Biochemist: The target is a molecular chaperone from Bacillota, possibly just one domain: MKLSKYEKETIILTNEEDRYYSVYTFNQGLQKRLKNFAERYPECCYLSNSTKEGSETYIIQKGRLSLNLRPPYAKERIQKALETIQMAREEKSKGS

The starting antibody Fv is: VH: QVQLVQSGAEVKKPGASVKVSCKASGYSGSYYFMHWVRQAPGQGLEWMGETLPYSRRKTYNEKFKGKATMTRDTSTSTAYMELSSLRSEDTAVYYCTIRDFVNGDVAYWGQGTLVTVSS VL: DIVMTQTPLSLSVTPGQPASISCRSSQSLLGKNGDDQLEWYLQKPGQSPKLLIYKASNRASGVPDRFSGSGSGTDFTLKISRVEAEDVGVYYCFQNYDLEATFGQGTKLEIK

Here is the predicted structure of the unmutated complex.
């Protein structure tokens, strides 16, 4: 069966009772990471299903999967760096 | 304990539609396929299609594309299968079934819904 | 789609004797993890189907150990070591490797 890119989903499911996540995905990068993890730590992660069309489903213990939220770069951090460079340029031109 | 409870038997005339429901009770699994399977009188099992919770993908047996419409209401744990433009050949028992991917050793089946199409 | 072919389509067995049912797929059912996505179901008279075997060789919960599955790739076998009266019904193989899943034709098992 031929699937569109839209249909090639990644779905991560859990609830407050379960001690695991179900990770259903067509994303090859994620599949590679999960495969390597499952090979090294089979007690924590395993491949439960795969399909001809390329989906894979992994079961991974809670606590072994972390979803990191990275803050955006602070605009003021960039602004300070630019102001520091500008002040240094102004001091050099006054000296010259 | 998980139970799949289907709606009751239906008698329909050719050209009508029918909507069969399947309620999953006691199921707390995070991930499963819901399959629909039909069995005409005296015949074998025929796979009709599948849905997945929270997925936009629905896969139909090519034979039933345009004929069957599968939907799910995850808030009530209920799945629906609607057949349109019914013909006498659609007389069959219709089953819903799920497979738990965490515990691969279990399958749950509904009791079946008889749909009879006659003039 | 993947065509599933069962043989025999009908089988009469004396109680206590073994039985064997074959299932052949038109394409390999072997997944990337080394598991075959092949199941066996029994539908007893007047009942919904019941899972017997999953991933070709694993017995489902509550299934007696007289049932065993074997095979890989395209050729699969269900064996019953000693047939009992309660084993009467129709046996189906089922592939769930392709998203368009398919059943075999069924094998009716009767007691002689």
């Amino acid at each position: 069966m031929k699937l569109s890119k839209y249909e090639k989903e990644t779905i991560i499911l859990t609830n407050e009772e379960d001690r695991y996540y179900s990770v259903y995905t067509f994303n090859q990068g994620l599949q590679k990471r999960l495969k390597n993890f499952a090979e090294r730590y089979p007690e924590c992660c395993y491949l439960s299903n795969s399909t001809k069309e390329g989906s894979e489903t992994y079961i991974i213990q809670k606590g072994r999967l972390s979803l990191n939220l990275r803050p955006p770069y602070a605009k003021e951090r960039i602004q300070k760096a630019l102001e520091t460079i500008q002040m240094a340029r102004e001091e050099k031109s006054k000296g010259s | 304990q998980v139970q799949l409870v289907q709606s009751g038997a239906e008698v329909k005339k050719p050209g009508a539609s029918v909507k069969v429901s399947c309620k999953a009770s006691g199921y707390s699994g995070s991930y499963y396929f819901m399959h629909w399977v039909r069995q005409a009188p005296g015949q074998g099992l025929e796979w009709m299609g599948e849905t997945l919770p929270y997925s936009r993908r629905k896969t139909y047996n090519e034979k039933f594309k345009g004929k069957a419409t599968m939907t799910r209401d995850t808030s009530t744990s209920t799945a629906y299968m609607e057949l349109s433009s019914l013909r006498s050949e659609d007389t069959a028992v219709y089953y819903c079934t799920i497979r738990d991917f965490v515990n691969g050793d279990v399958a749950y089946w509904g009791q079946g819904t008889l749909v009879t199409v006659s003039s | 789609d993947i065509v599933m072919t069962q043989t025999p389509l009908s089988l009469s067995v004396t109680p206590g004797q073994p039985a064997s049912i074959s299932c052949r797929s038109s394409q390999s059912l072997l997944g990337k993890n080394g598991d075959d996505q092949l199941e066996w179901y029994l539908q007893k008279p007047g009942q919904s189907p019941k899972l017997l075997i999953y991933k070709a060789s694993n017995r489902a919960s509550g299934v007696p150990d007289r049932f065993s599955g074997s095979g890989s790739g395209t050729d699969f076998t269900l064996k019953i070591s000693r047939v009992e009266a309660e084993d009467v019904g129709v046996y189906y193989c089922f592939q769930n490797y392709d998203l368009e899943a398919t059943f075999g034709q069924g094998t009716k098992l009767e007691i002689k």

Structural biologist: All structures and binding outcomes here are computed, not measured.

Biochemist: Numbering each chain sequentially, with H: for heavy, L: for light and no prefix for the target, do H:R56→N and L:Y97→L improve or spoil binding?

Structural biologist: They are predicted to spoil it. In the starting design, our reference, H:R56 contacts Y6 and hydrogen-bonds through its backbone to E9, while L:Y97 lies against S50, T51 and K52. The mutant cannot be placed reliably, so lost packing is only a possible cause.

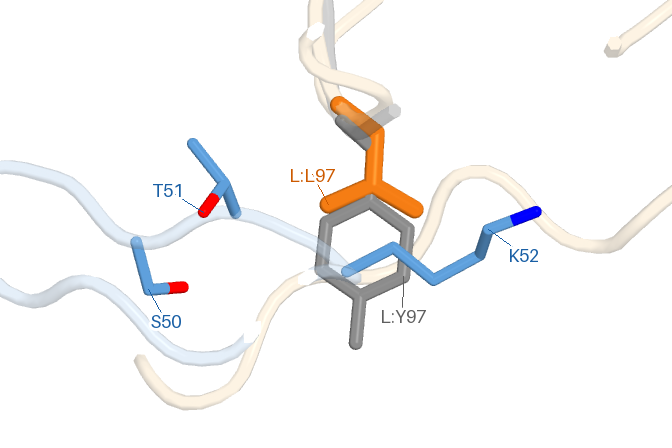
L:Y97→L beside S50, T51 and K52, with the old side chain gray, the new one orange and target residues blue. Here and below, any dashes link polar atoms that lie close in one sampled model; a bond that most other predictions lack is treated as absent in the text.

Biochemist: Does binding rise after H:S28→L and H:V102→I?

Structural biologist: No, predicted binding stays flat. Isoleucine keeps valine's packing against Y20 and I59. H:S28 and H:S30 lose their hydrogen bonds to N15, perhaps offset by new contacts from H:Y27 to E17 and D18. Neither mutation is kept.

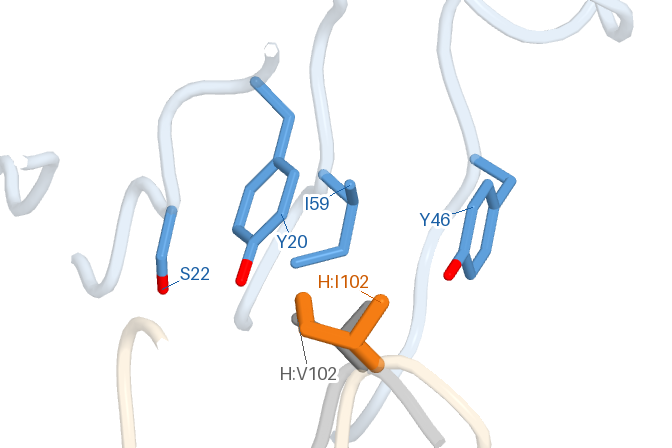
H:V102→I beside Y20, S22, Y46 and I59.

Biochemist: Do L:N33→I and L:K55→T hurt or help?

Structural biologist: They hurt, by prediction. L:N33 and L:K55 hydrogen-bond to the backbone of L47 and S48, respectively. Isoleucine's side chain cannot do that and threonine may not reach, though the mutant's geometry is uncertain.

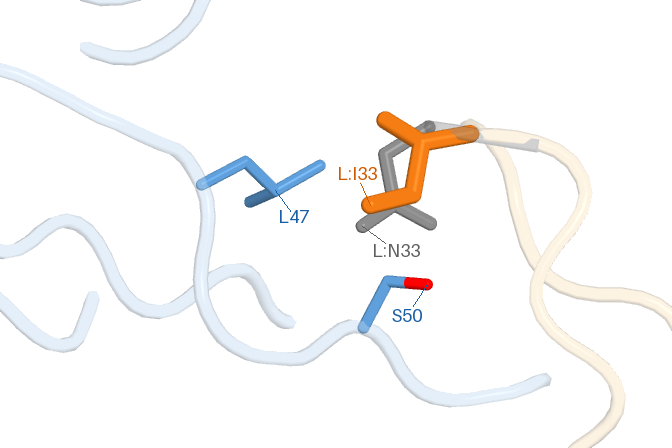
L:N33→I near L47 and S50.

Biochemist: Do L:N33→F and L:L99→K tend to improve binding or spoil it?

Structural biologist: They tend to spoil it in the model, and no dependable arrangement emerges. L:L99 sits against M1, L3, T51 and E53, a partly greasy patch that may disfavor lysine. Phenylalanine would also forfeit L:N33's bond to L47.

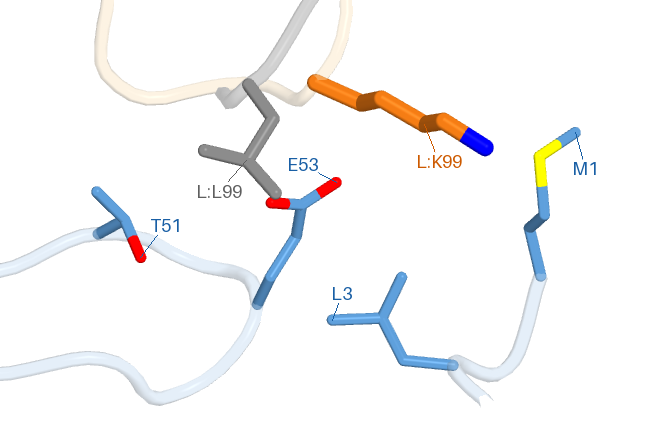
L:L99→K among M1, L3, T51 and E53.

Biochemist: Is there a rise in binding with H:G29→S and H:F101→P?

Structural biologist: No, it is computed to stay level, so the reference stands. The new serine only grazes N15, D18 and Y20, where glycine had no stable contact. Proline gives up packing on N49, and H:S30 loses its bonds to N15 and D18, suggesting these contacts are dispensable.

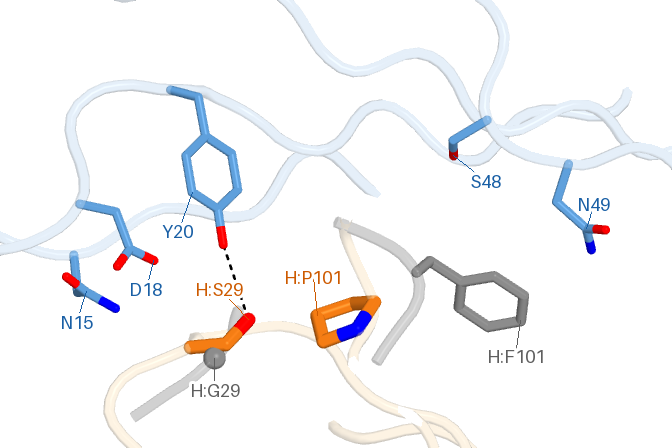
H:F101→P and H:G29→S with N15, D18, Y20, S48 and N49.

Biochemist: Say whether H:V102→L with L:Y97→H hurts or helps.

Structural biologist: It hurts predicted binding. Leucine branches differently from valine and may fit Y20 and I59 poorly, while histidine offers S50 through K52 a smaller ring. Without a trustworthy structure, I cannot blame either.

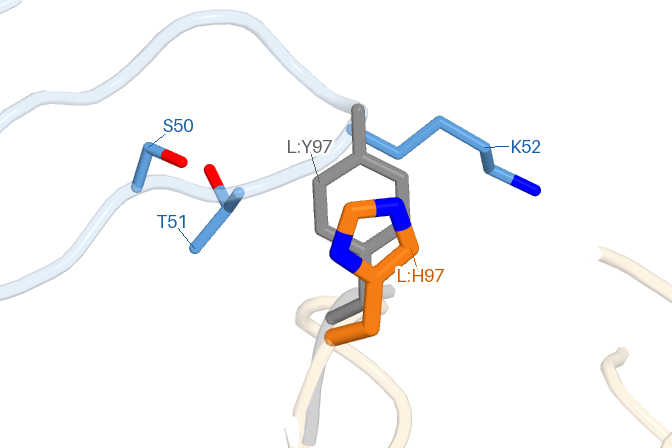
L:Y97→H alongside S50, T51 and K52.

Biochemist: Is binding improved or spoiled by H:V102→N and L:Q27→R?

Structural biologist: Spoiled, the prediction says, with the mutant's placement unresolved. Plausibly, polar asparagine suits Y20 and I59 badly, or arginine repels K52, to which L:Q27 hydrogen-bonds.

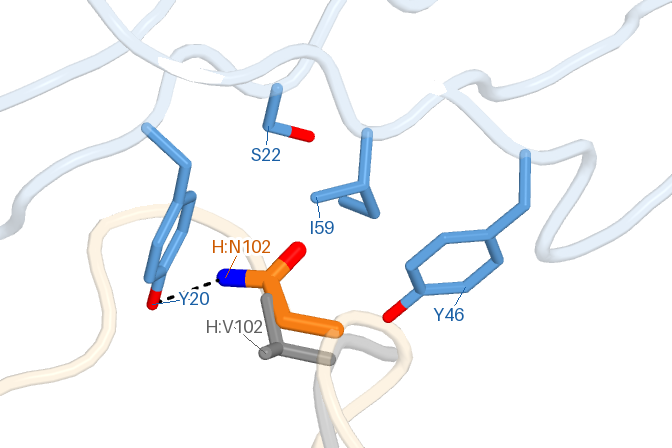
H:V102→N near Y20, S22, Y46 and I59.

Biochemist: Does binding go up after H:S30→P and H:F101→Y?

Structural biologist: No, modelled binding is about the same. Proline retains serine's packing on L13 but not its bonds to N15 and D18. Tyrosine merely brushes S48 and N49, where phenylalanine rested on N49. The starting design remains the reference.

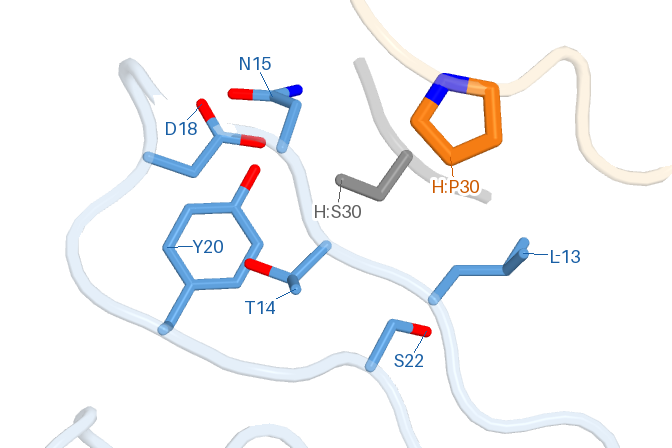
H:S30→P with neighbors including L13, N15 and D18.

Biochemist: Do H:L52→I and L:L99→V help or hurt?

Structural biologist: They are expected to hurt. H:L52 rests on Y24, and L:L99 reaches M1 and L3. Branching closer to the backbone could disturb either fit, but the mutant's contacts are too uncertain to tell.

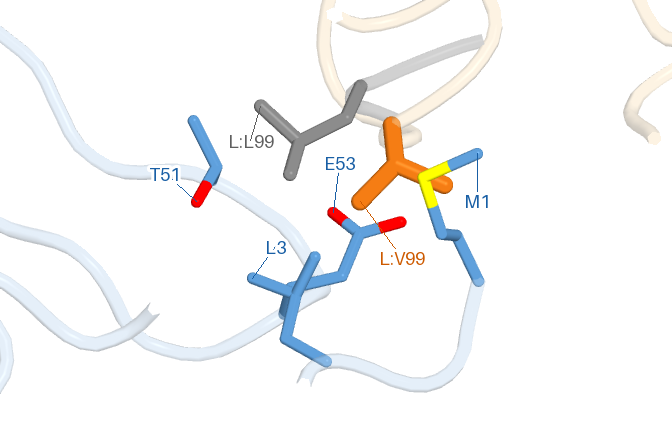
L:L99→V, overlaid on the reference pose, with M1, L3, T51 and E53.

Biochemist: Would H:Y31→F and H:R56→I improve or spoil binding?

Structural biologist: They improve predicted binding, and this mutant becomes the reference. H:F31 loses tyrosine's hydrogen bond to T57 but still packs against L13, S22, Y24 and T57. H:I56 gives up arginine's hydrogen bond to Y6, packs against both Y6 and E7, and keeps the backbone bond to E9. Nonpolar packing seems sufficient for both side chains, though their contributions cannot be separated.

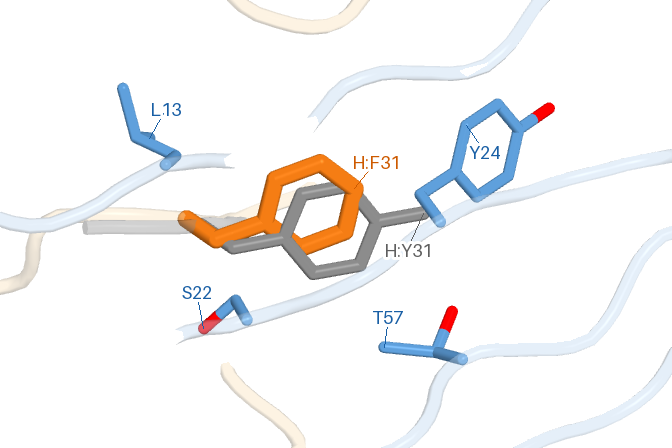
H:Y31→F among L13, S22, Y24 and T57.

Biochemist: Does binding rise with H:V102→W and L:Y97→E?

Structural biologist: No, it is predicted to fall sharply. There is no credible bound structure to explain why. Tryptophan may be too bulky for valine's place against Y20 and I59, and glutamate removes the ring lying along S50 through K52.

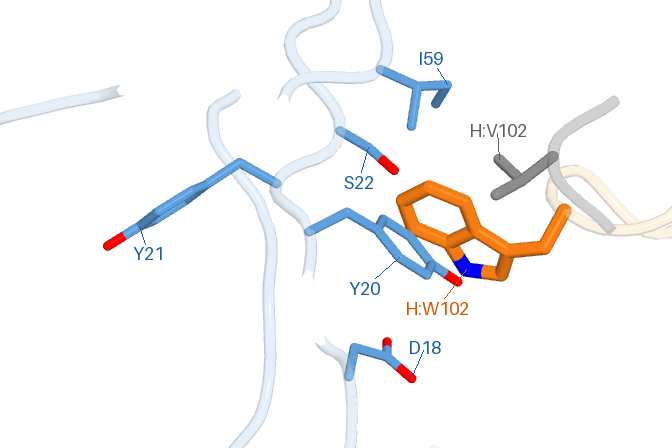
H:V102→W, overlaid on the reference pose, with D18, Y20, Y21, S22 and I59.

Biochemist: Tell me whether L:Q37→Y and L:L99→F hurt or help.

Structural biologist: They help in the model, and both join the reference. Glutamine hardly reached N49 and S50, whereas L:Y37 packs against both and hydrogen-bonds to S50, including its backbone. L:F99 keeps leucine's contacts with L3, T51 and E53 and adds M1 and F26. The rings probably fill the interface better, although H:R57 loses contact with L3 and Y24.

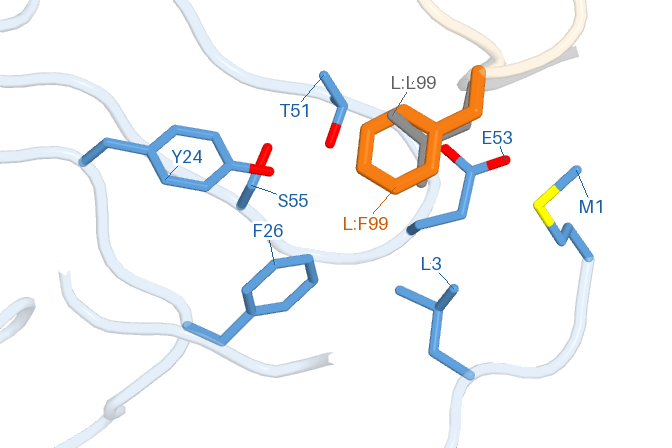
L:L99→F with neighbors including M1, L3, F26, T51 and E53.

Biochemist: Do H:V102→I and L:D98→S improve binding or spoil it?

Structural biologist: They seem to do neither in the prediction, so the reference is unchanged. Isoleucine again matches valine against Y20 and I59. Serine replaces a negative charge near E53 with a hydrogen bond to it, but loses packing on K52, which may offset the benefit.

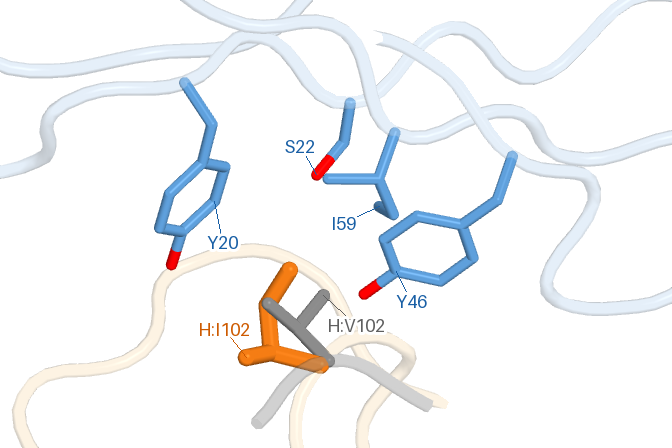
H:V102→I with Y20, S22, Y46 and I59.

Biochemist: Does binding rise after H:G104→L and L:D98→S?

Structural biologist: Yes, computed binding rises, making this the reference. L:S98 again bonds to E53, and H:L104 just skims S48, where glycine had no lasting contact. H:F31 gains I11, and H:F101 gains T57 and a backbone bond to S48. The previous mutant shows those gains too, so leucine may matter, but the contacts do not explain how.

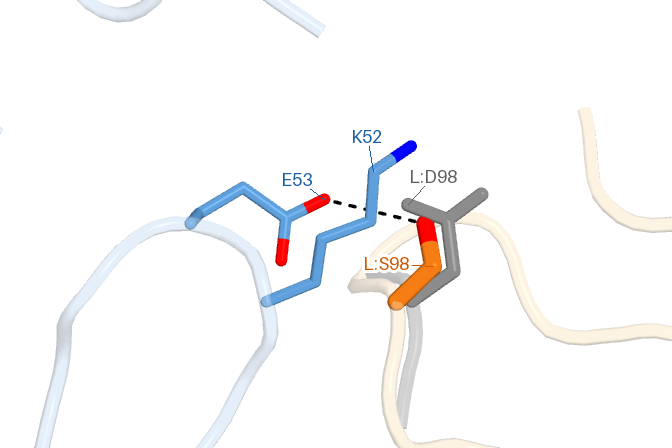
L:D98→S beside K52 and E53.

Biochemist: Do H:I56→Y and H:F101→I hurt or help?

Structural biologist: They hurt modelled binding and are not kept. Tyrosine stays on Y6 but trades packing on E7 for E9, while isoleucine trades N49 for I59. Both backbone bonds survive, and H:F31 loses S22. These modest shifts single out no cause.

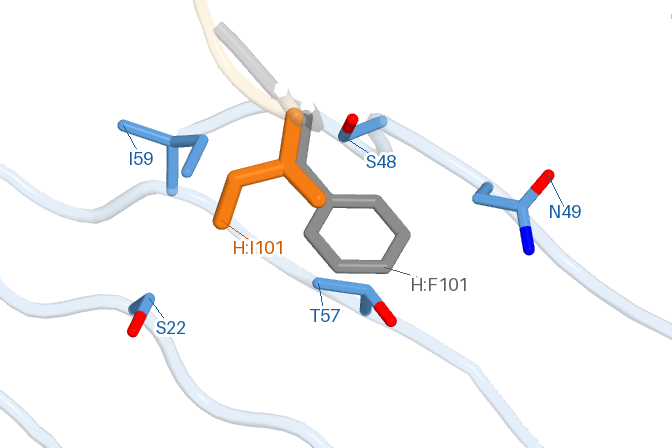
H:F101→I near S22, S48, N49, T57 and I59.

Biochemist: Which design is best overall?

Structural biologist: The one carrying H:Y31→F, H:R56→I, H:G104→L, L:Q37→Y, L:D98→S and L:L99→F. It has a confidently modelled interface and is predicted to bind far better than the start: VH: QVQLVQSGAEVKKPGASVKVSCKASGYSGSFYFMHWVRQAPGQGLEWMGETLPYSIRKTYNEKFKGKATMTRDTSTSTAYMELSSLRSEDTAVYYCTIRDFVNLDVAYWGQGTLVTVSS VL: DIVMTQTPLSLSVTPGQPASISCRSSQSLLGKNGDDYLEWYLQKPGQSPKLLIYKASNRASGVPDRFSGSGSGTDFTLKISRVEAEDVGVYYCFQNYSFEATFGQGTKLEIK

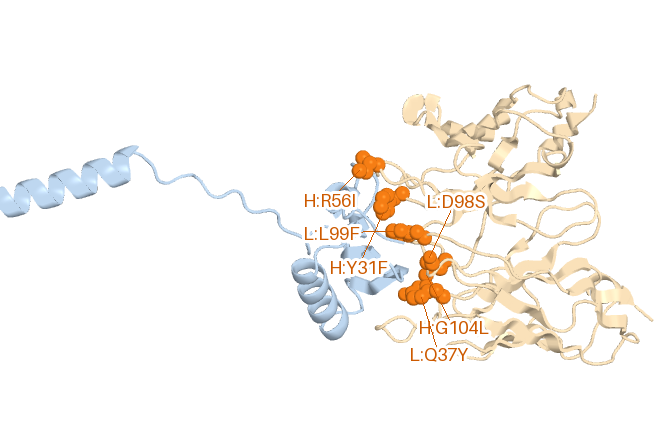
The final complex, with the target pale blue, the binder pale orange and side chains that differ from the start as orange spheres.

Biochemist: What does this target want from a binder?

Structural biologist: The predictions favor well-fitted nonpolar packing, though paired mutations make each preference an inference. On the heavy chain, that means an aromatic H:F31 against I11, L13 and Y24, an aliphatic H:I56 against Y6 and E7, and valine or isoleucine at H:102 against Y20 and I59. Leucine at H:104 accompanies a gain, while H:28 through H:30 appear tolerant.

On the light chain, they favor rings at L:Y37 and L:Y97 along N49 through K52, L:F99 against M1, L3 and F26, and a small, neutral hydrogen-bonding residue at L:98 beside E53. They argue against replacing L:Y97, shrinking or charging L:99, putting leucine, asparagine or tryptophan at H:102, or removing the polar side chains of L:N33 and L:K55 beside L47 and S48.